User: What is the target, and where is the site?

Expert: It is a bacterial cyclic nucleotide-binding domain-containing protein. The site is a mostly helical, hydrophobic surface bordered by charged residues.

User: The target sequence is MVLPTAILEGSRVTEEIGGAATRTFQPGEVIFREGDDTQGEAYLVHEGTVEAWRRVDGADRLLNTLAKGDLLGEVALFREGPHSVTATAAEHVTLVVIPAHRLENMVRANPELAIGLIRQLARMAAGKDSAQGSGS

The starting minibinder is QSFSIEEAVEELAEALKSEDPEEVSRRFSAFMEELRKNLGDSDSPLVRDLIALAEFLFAVAIDAIKKKKKKQ

How do they meet?

Expert: The binder's third helix runs across target Phe78, Leu117, Val107 and Arg108, while its other helices lie over Ile115, Ile118 and Leu121. All structures and outcomes here are computed, without experimental confirmation.

User: Each round makes replacements in the binder and compares against the best design so far. Hypothetically, would Leu53→Arg + Phe56→Trp + Ala64→Leu make binding worse or better?

Expert: Far worse, by prediction, with no reliable pose. Leu53 originally rests on target Phe78, Leu103 and Leu117, where burying a charge could be costly, though this round cannot assign blame.

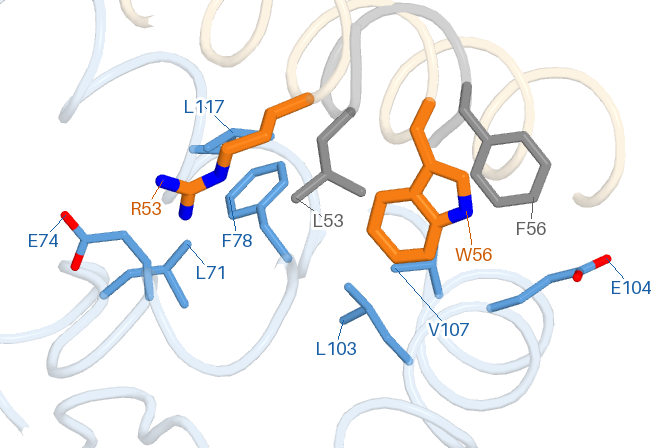
Leu53→Arg + Phe56→Trp, overlaid on the earlier pose near target Phe78, Glu104 and Leu117, with old side chains gray, new ones orange and target residues blue. Dashes in these pictures mark polar contacts in a single prediction; the discussion ignores those that don't recur across predictions.

User: Is Phe3→Asn + Leu53→Met + Lys67→Gln likely to make the binder stickier?

Expert: No, likely unchanged. Met53 keeps target Phe78 and Leu117, trading Leu103 for Glu74 and Leu77. Gln67 removes a like charge near target Arg108, and position 3 stays out of contact.

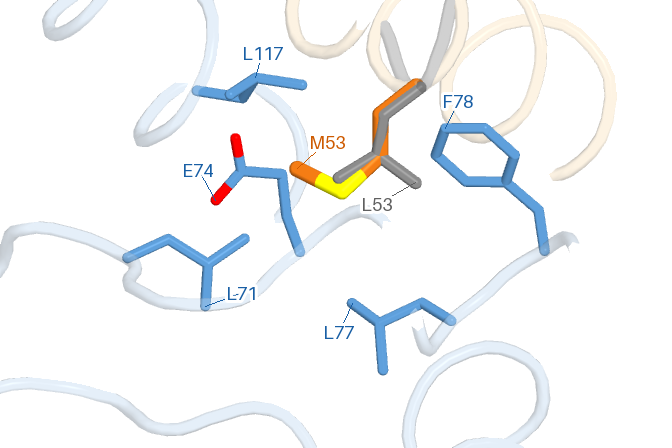
Leu53→Met near target Leu77, Phe78 and Leu117.

User: Does Phe56→Trp weaken the interaction?

Expert: No, it is predicted to be essentially unaffected. The larger ring keeps target Glu104 and adds Leu103, without evident benefit.

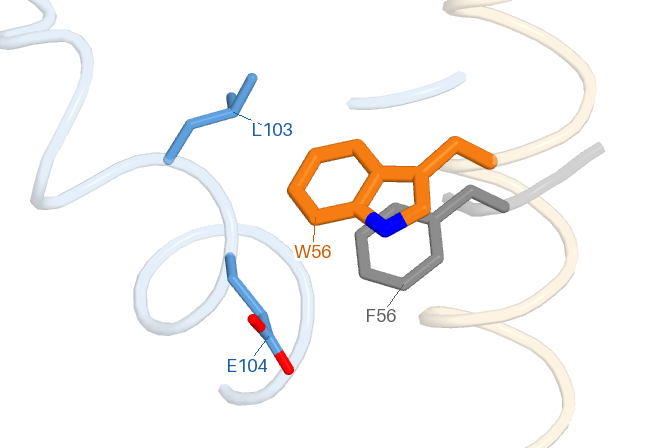
Phe56→Trp beside target Leu103 and Glu104.

User: What is the expected effect of Ala61→Leu?

Expert: Essentially none. Leucine extends from target Pro111 to Ala114, but the pose shifts and binder Phe28 and Leu35 lose their packing, perhaps offsetting that gain.

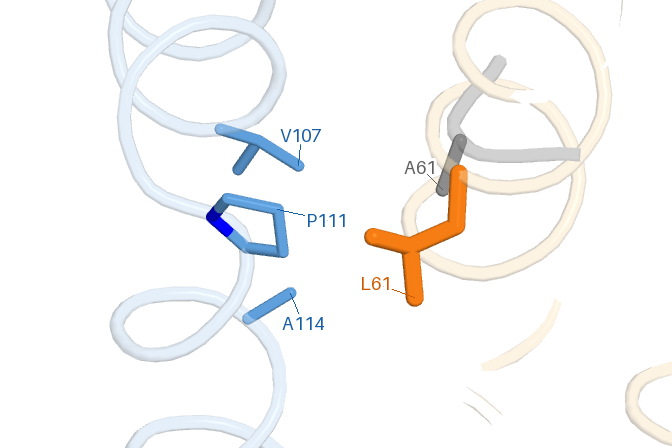
Ala61→Leu near target Val107, Pro111 and Ala114.

User: Would Leu57→Met make binding worse or better?

Expert: Better, in the prediction, and it is carried forward. Methionine keeps target Val107 and exchanges Leu103 for Leu113 and Ala114, so its flexible, unbranched chain may fit this hydrophobic patch better. Binder Glu10 also gains a salt bridge to target Arg119.

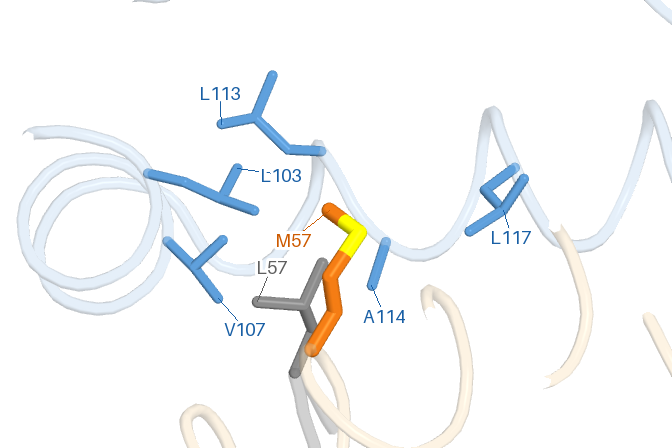
Leu57→Met among target Val107, Leu113 and Ala114.

User: Is Lys17→Arg + Pro45→Gln + Ala64→Leu likely to make it stickier?

Expert: Yes, likely stickier, and all three are kept. Arg17 forms a new salt bridge with target Glu112, though it also nears the like-charged Arg119. Gln45 grazes target Arg79, and Leu64 offers target Arg108 more nonpolar surface than alanine. Their separate contributions are unknown.

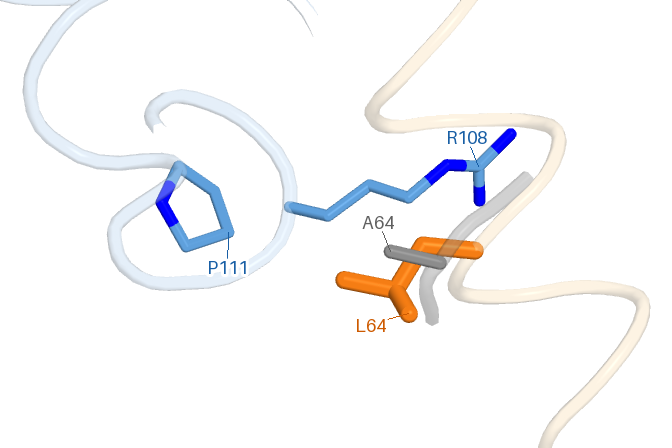
Ala64→Leu near target Arg108 and Pro111.

User: Does Asp49→Tyr + Leu50→Trp + Val60→Tyr weaken the interaction?

Expert: Yes, severely in the prediction, which finds no dependable arrangement. Asp49's salt bridge to target Arg79 is removed. Bulky rings may also crowd Leu50's place against target Leu117 and Leu121, or Val60's against Val107.

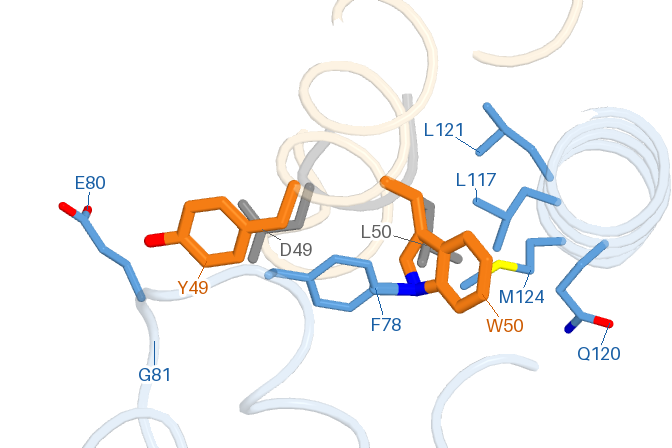
Asp49→Tyr + Leu50→Trp near target Phe78, Leu117 and Leu121.

User: What is the expected effect of Gln45→Tyr + Ala52→Leu + Asp63→Ser?

Expert: Diminished binding is expected. Ser63 loses the salt bridge to target Arg108, Leu52 only skims target Phe78 where alanine packs, and Tyr45 finds no steady partner. Any of these could contribute.

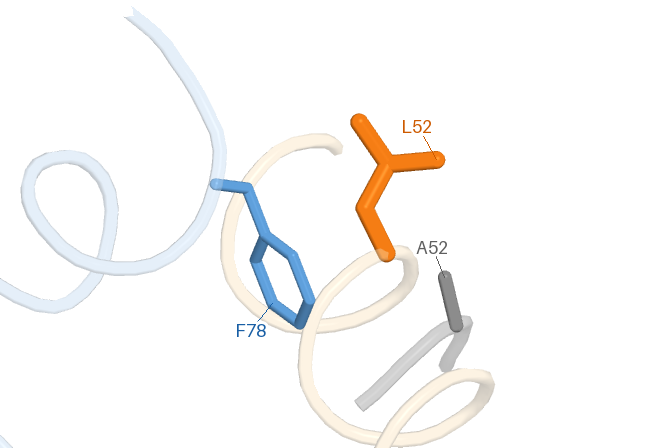
Ala52→Leu beside target Phe78.

User: Would Gly40→Arg + Leu46→Glu + Ala61→Leu make binding worse or better?

Expert: Better, as modelled, and this becomes the best design so far. Leu61 packs against target Val107 and Pro111, where alanine now only brushes Pro111. Glu46 gives up target Met124 and merely grazes Glu74, while position 40 stays clear. Since Ala61→Leu alone is neutral earlier, the contacts do not settle the cause.

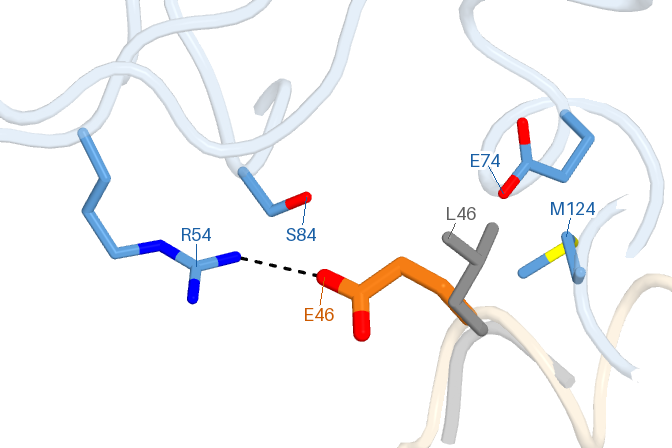
Leu46→Glu near target Glu74 and Met124.

User: Is Lys37→Arg + Leu50→Ile + Leu53→Arg likely to make it stickier?

Expert: No, likely far less sticky, with no trustworthy pose. Lys37 has no steady target contact, but both leucines rest on target Leu117, making their replacements the likelier culprits.

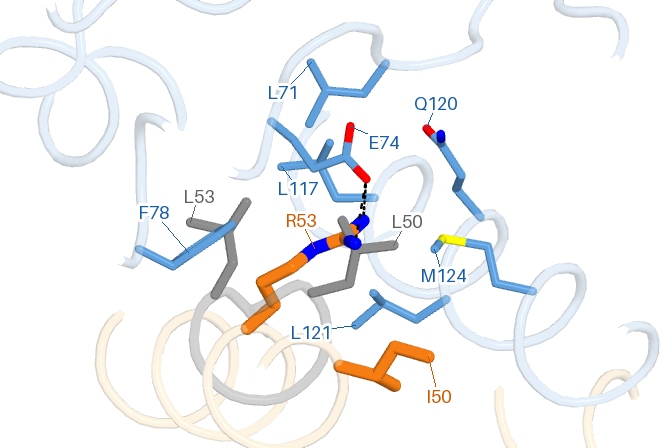
Leu50→Ile + Leu53→Arg near target Phe78, Leu117 and Leu121.

User: Does Ser2→Asn + Leu53→Arg + Val60→Ile weaken the interaction?

Expert: Yes, greatly, by prediction, and the binder's placement is uncertain. Ser2 lies outside the interface, and isoleucine only modestly enlarges the side chain facing target Val107. Suspicion falls again on Arg53.

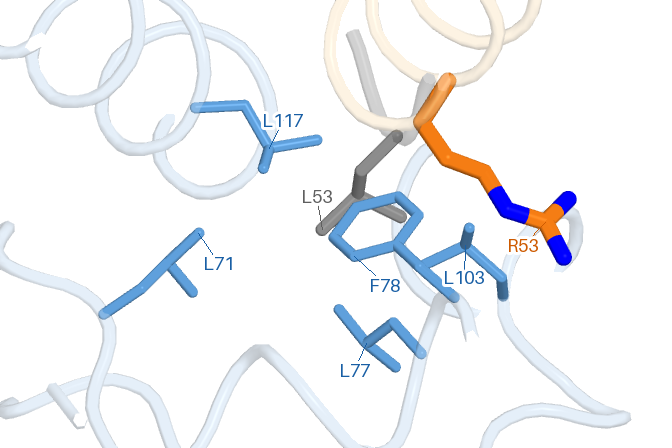
Leu53→Arg among target Leu71, Leu77, Phe78 and Leu117.

User: What is the expected effect of Leu35→Ser + Phe58→Leu + Leu61→Phe?

Expert: Binding is expected to drop sharply. Ser35 lets go of target Leu121, and Leu58 loses Ala114 and Ile118. Phe61 trades target Val107 for Ala114, and the pose shifts. Shrinking the side chains at 35 and 58 plausibly leaves hydrophobic surface uncovered.

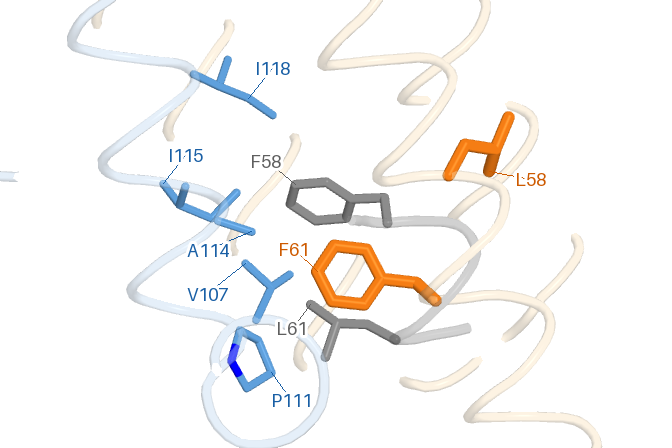
Phe58→Leu + Leu61→Phe near target Pro111, Ala114 and Ile118.

User: Would Leu12→Met + Asn38→Ser + Ser42→Ala make binding worse or better?

Expert: Neither, according to the prediction. Met12 retains target Ile118, Ser38 touches target Ala125 more lightly than asparagine, and position 42 remains free. These peripheral positions seem tolerant.

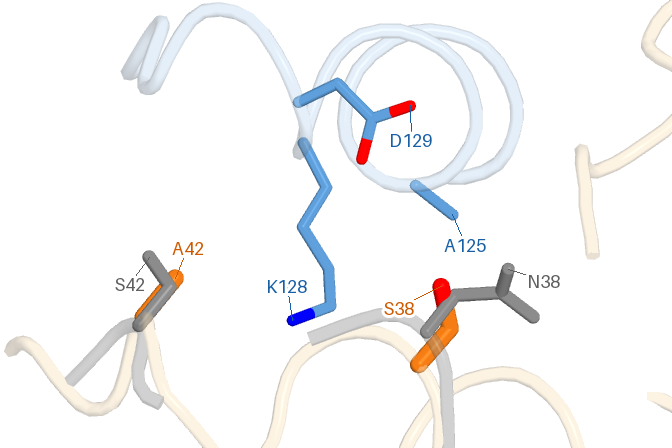
Asn38→Ser + Ser42→Ala near target Ala125 and Lys128.

User: Is Leu53→Arg alone likely to make it stickier?

Expert: No, likely far less sticky, and no credible pose emerges. Leucine nestles among target Leu71, Leu77, Phe78 and Leu117, which probably cannot accommodate a long, charged side chain. This replacement could by itself explain the earlier setbacks that include it.

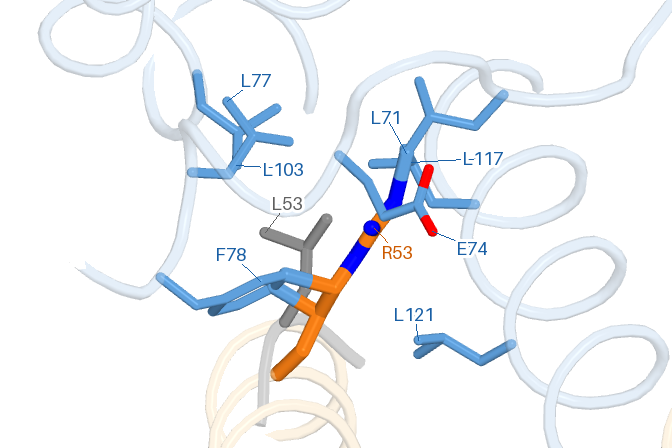
Leu53→Arg among target Leu77, Phe78, Leu117 and Leu121.

User: Does Ile5→Thr + Leu53→Met + Leu61→Arg weaken the interaction?

Expert: Yes, it is predicted to weaken. Thr5 keeps target Ala122, and Met53 swaps target Leu71 for Leu103. Arg61 retains leucine's packing and adds hydrogen bonds to the target backbone at Val107 and Arg108, yet the combination still falls short.

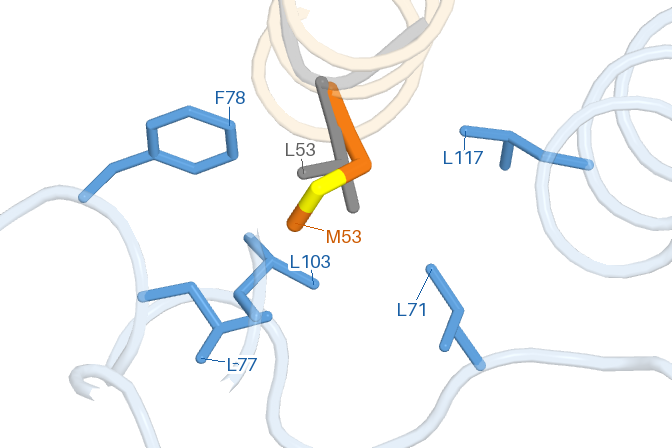
Leu53→Met near target Leu71, Phe78 and Leu103.

User: What is the expected effect of Ala13→Ile + Met57→Gly + Phe58→His?

Expert: Much weaker binding is expected, with no settled pose. Glycine removes the side chain lying on target Val107 and Leu113, and can destabilize a helix. Histidine brings polarity toward target Ile118, while isoleucine may crowd target Ile115.

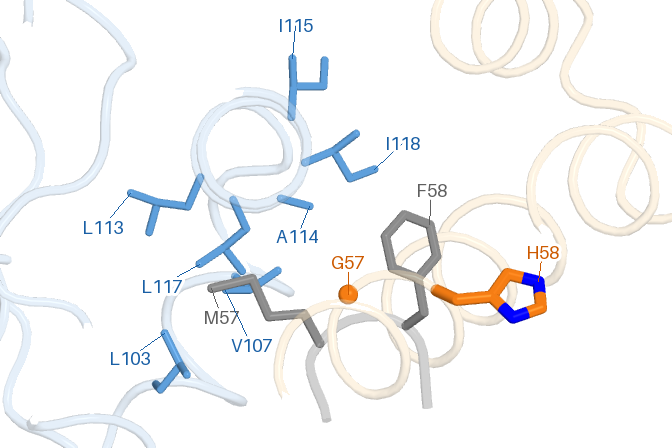
Met57→Gly + Phe58→His near target Val107, Ala114 and Ile118.

User: Would Ala13→Glu + Met57→His + Phe58→Ala make binding worse or better?

Expert: Far worse, as computed, again without a reliable fit. Glutamate puts a charge where alanine meets target Ile115, histidine makes position 57 more polar, and alanine removes the ring covering target Ile118. Lost hydrophobic packing could explain both rounds at these positions, though no replacement is isolated.

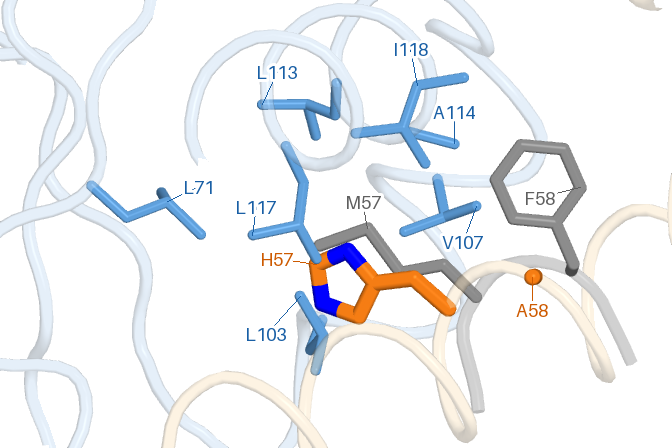
Met57→His + Phe58→Ala, overlaid on the earlier pose near target Val107, Leu117 and Ile118.

User: Is Leu50→Ile likely to make it stickier?

Expert: No, likely far less sticky. Isoleucine keeps target Leu121 and Met124 but loses Glu74 and Leu117, and binder Leu53 also loses Leu117. The side chains are the same size, so shape probably matters: isoleucine branches closer to the backbone.

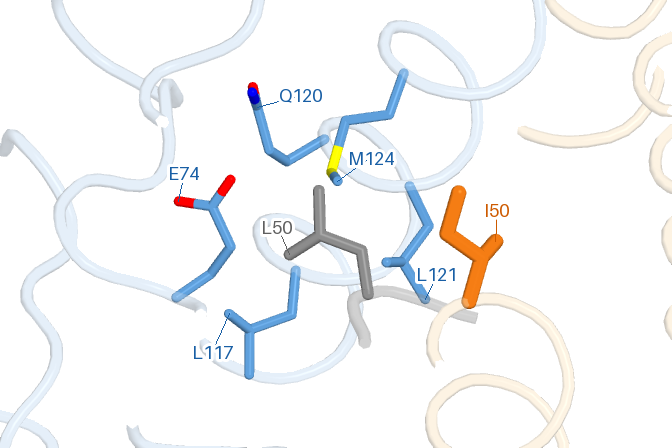
Leu50→Ile among target Leu117, Leu121 and Met124.

User: Does Leu53→Met alone weaken the interaction?

Expert: Yes, the prediction is weaker. Methionine keeps target Leu77 and Leu117 and reaches Glu74, but loses Leu71 and Phe78. Leucine seems to fill this pocket better here, although methionine is tolerated in the early combination on the starting design.

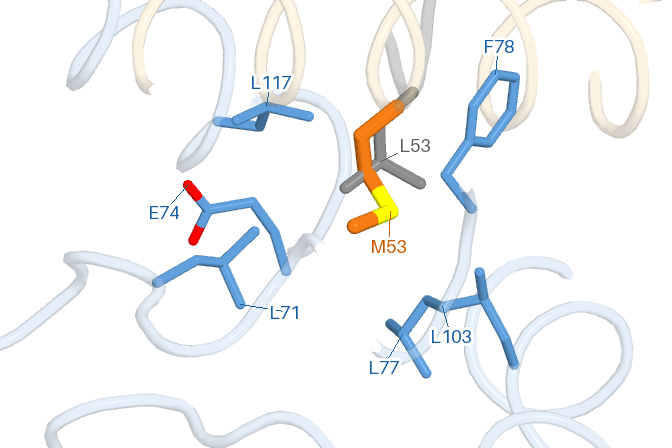
Leu53→Met near target Leu71, Glu74 and Phe78.

User: Which design comes out best overall?

Expert: The one carrying Lys17→Arg + Gly40→Arg + Pro45→Gln + Leu46→Glu + Leu57→Met + Ala61→Leu + Ala64→Leu. It is predicted to bind far better than the start, with a confidently modelled interface.

Its sequence is QSFSIEEAVEELAEALRSEDPEEVSRRFSAFMEELRKNLRDSDSQEVRDLIALAEFMFAVLIDLIKKKKKKQ

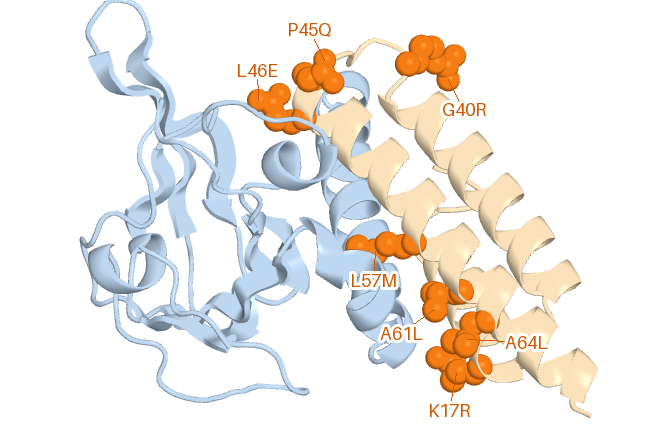
The final complex, with the target pale blue, the binder pale orange and side chains differing from the start as orange spheres.

User: What does this target want from a binder?

Expert: The predictions favor closely fitted hydrophobic side chains along the third helix. Single replacements support leucine at 50 against target Leu117 and Leu121, leucine at 53 beside target Phe78, and methionine at 57 against target Val107 and Leu113.

Combined replacements suggest, less firmly, keeping Phe58 on target Ile118, Leu35 on target Leu121, and compact residues at 13, 52 and 60. At the edges, binder Asp49 and Asp63 pair with target Arg79 and Arg108, and binder Leu61 and Leu64 add packing.

The predictions disfavor arginine at 53, isoleucine at 50, and combinations that put tiny or polar residues at 57 and 58. Extra bulk alone brings no predicted gain at 56 or 61, so fit appears to matter more than size.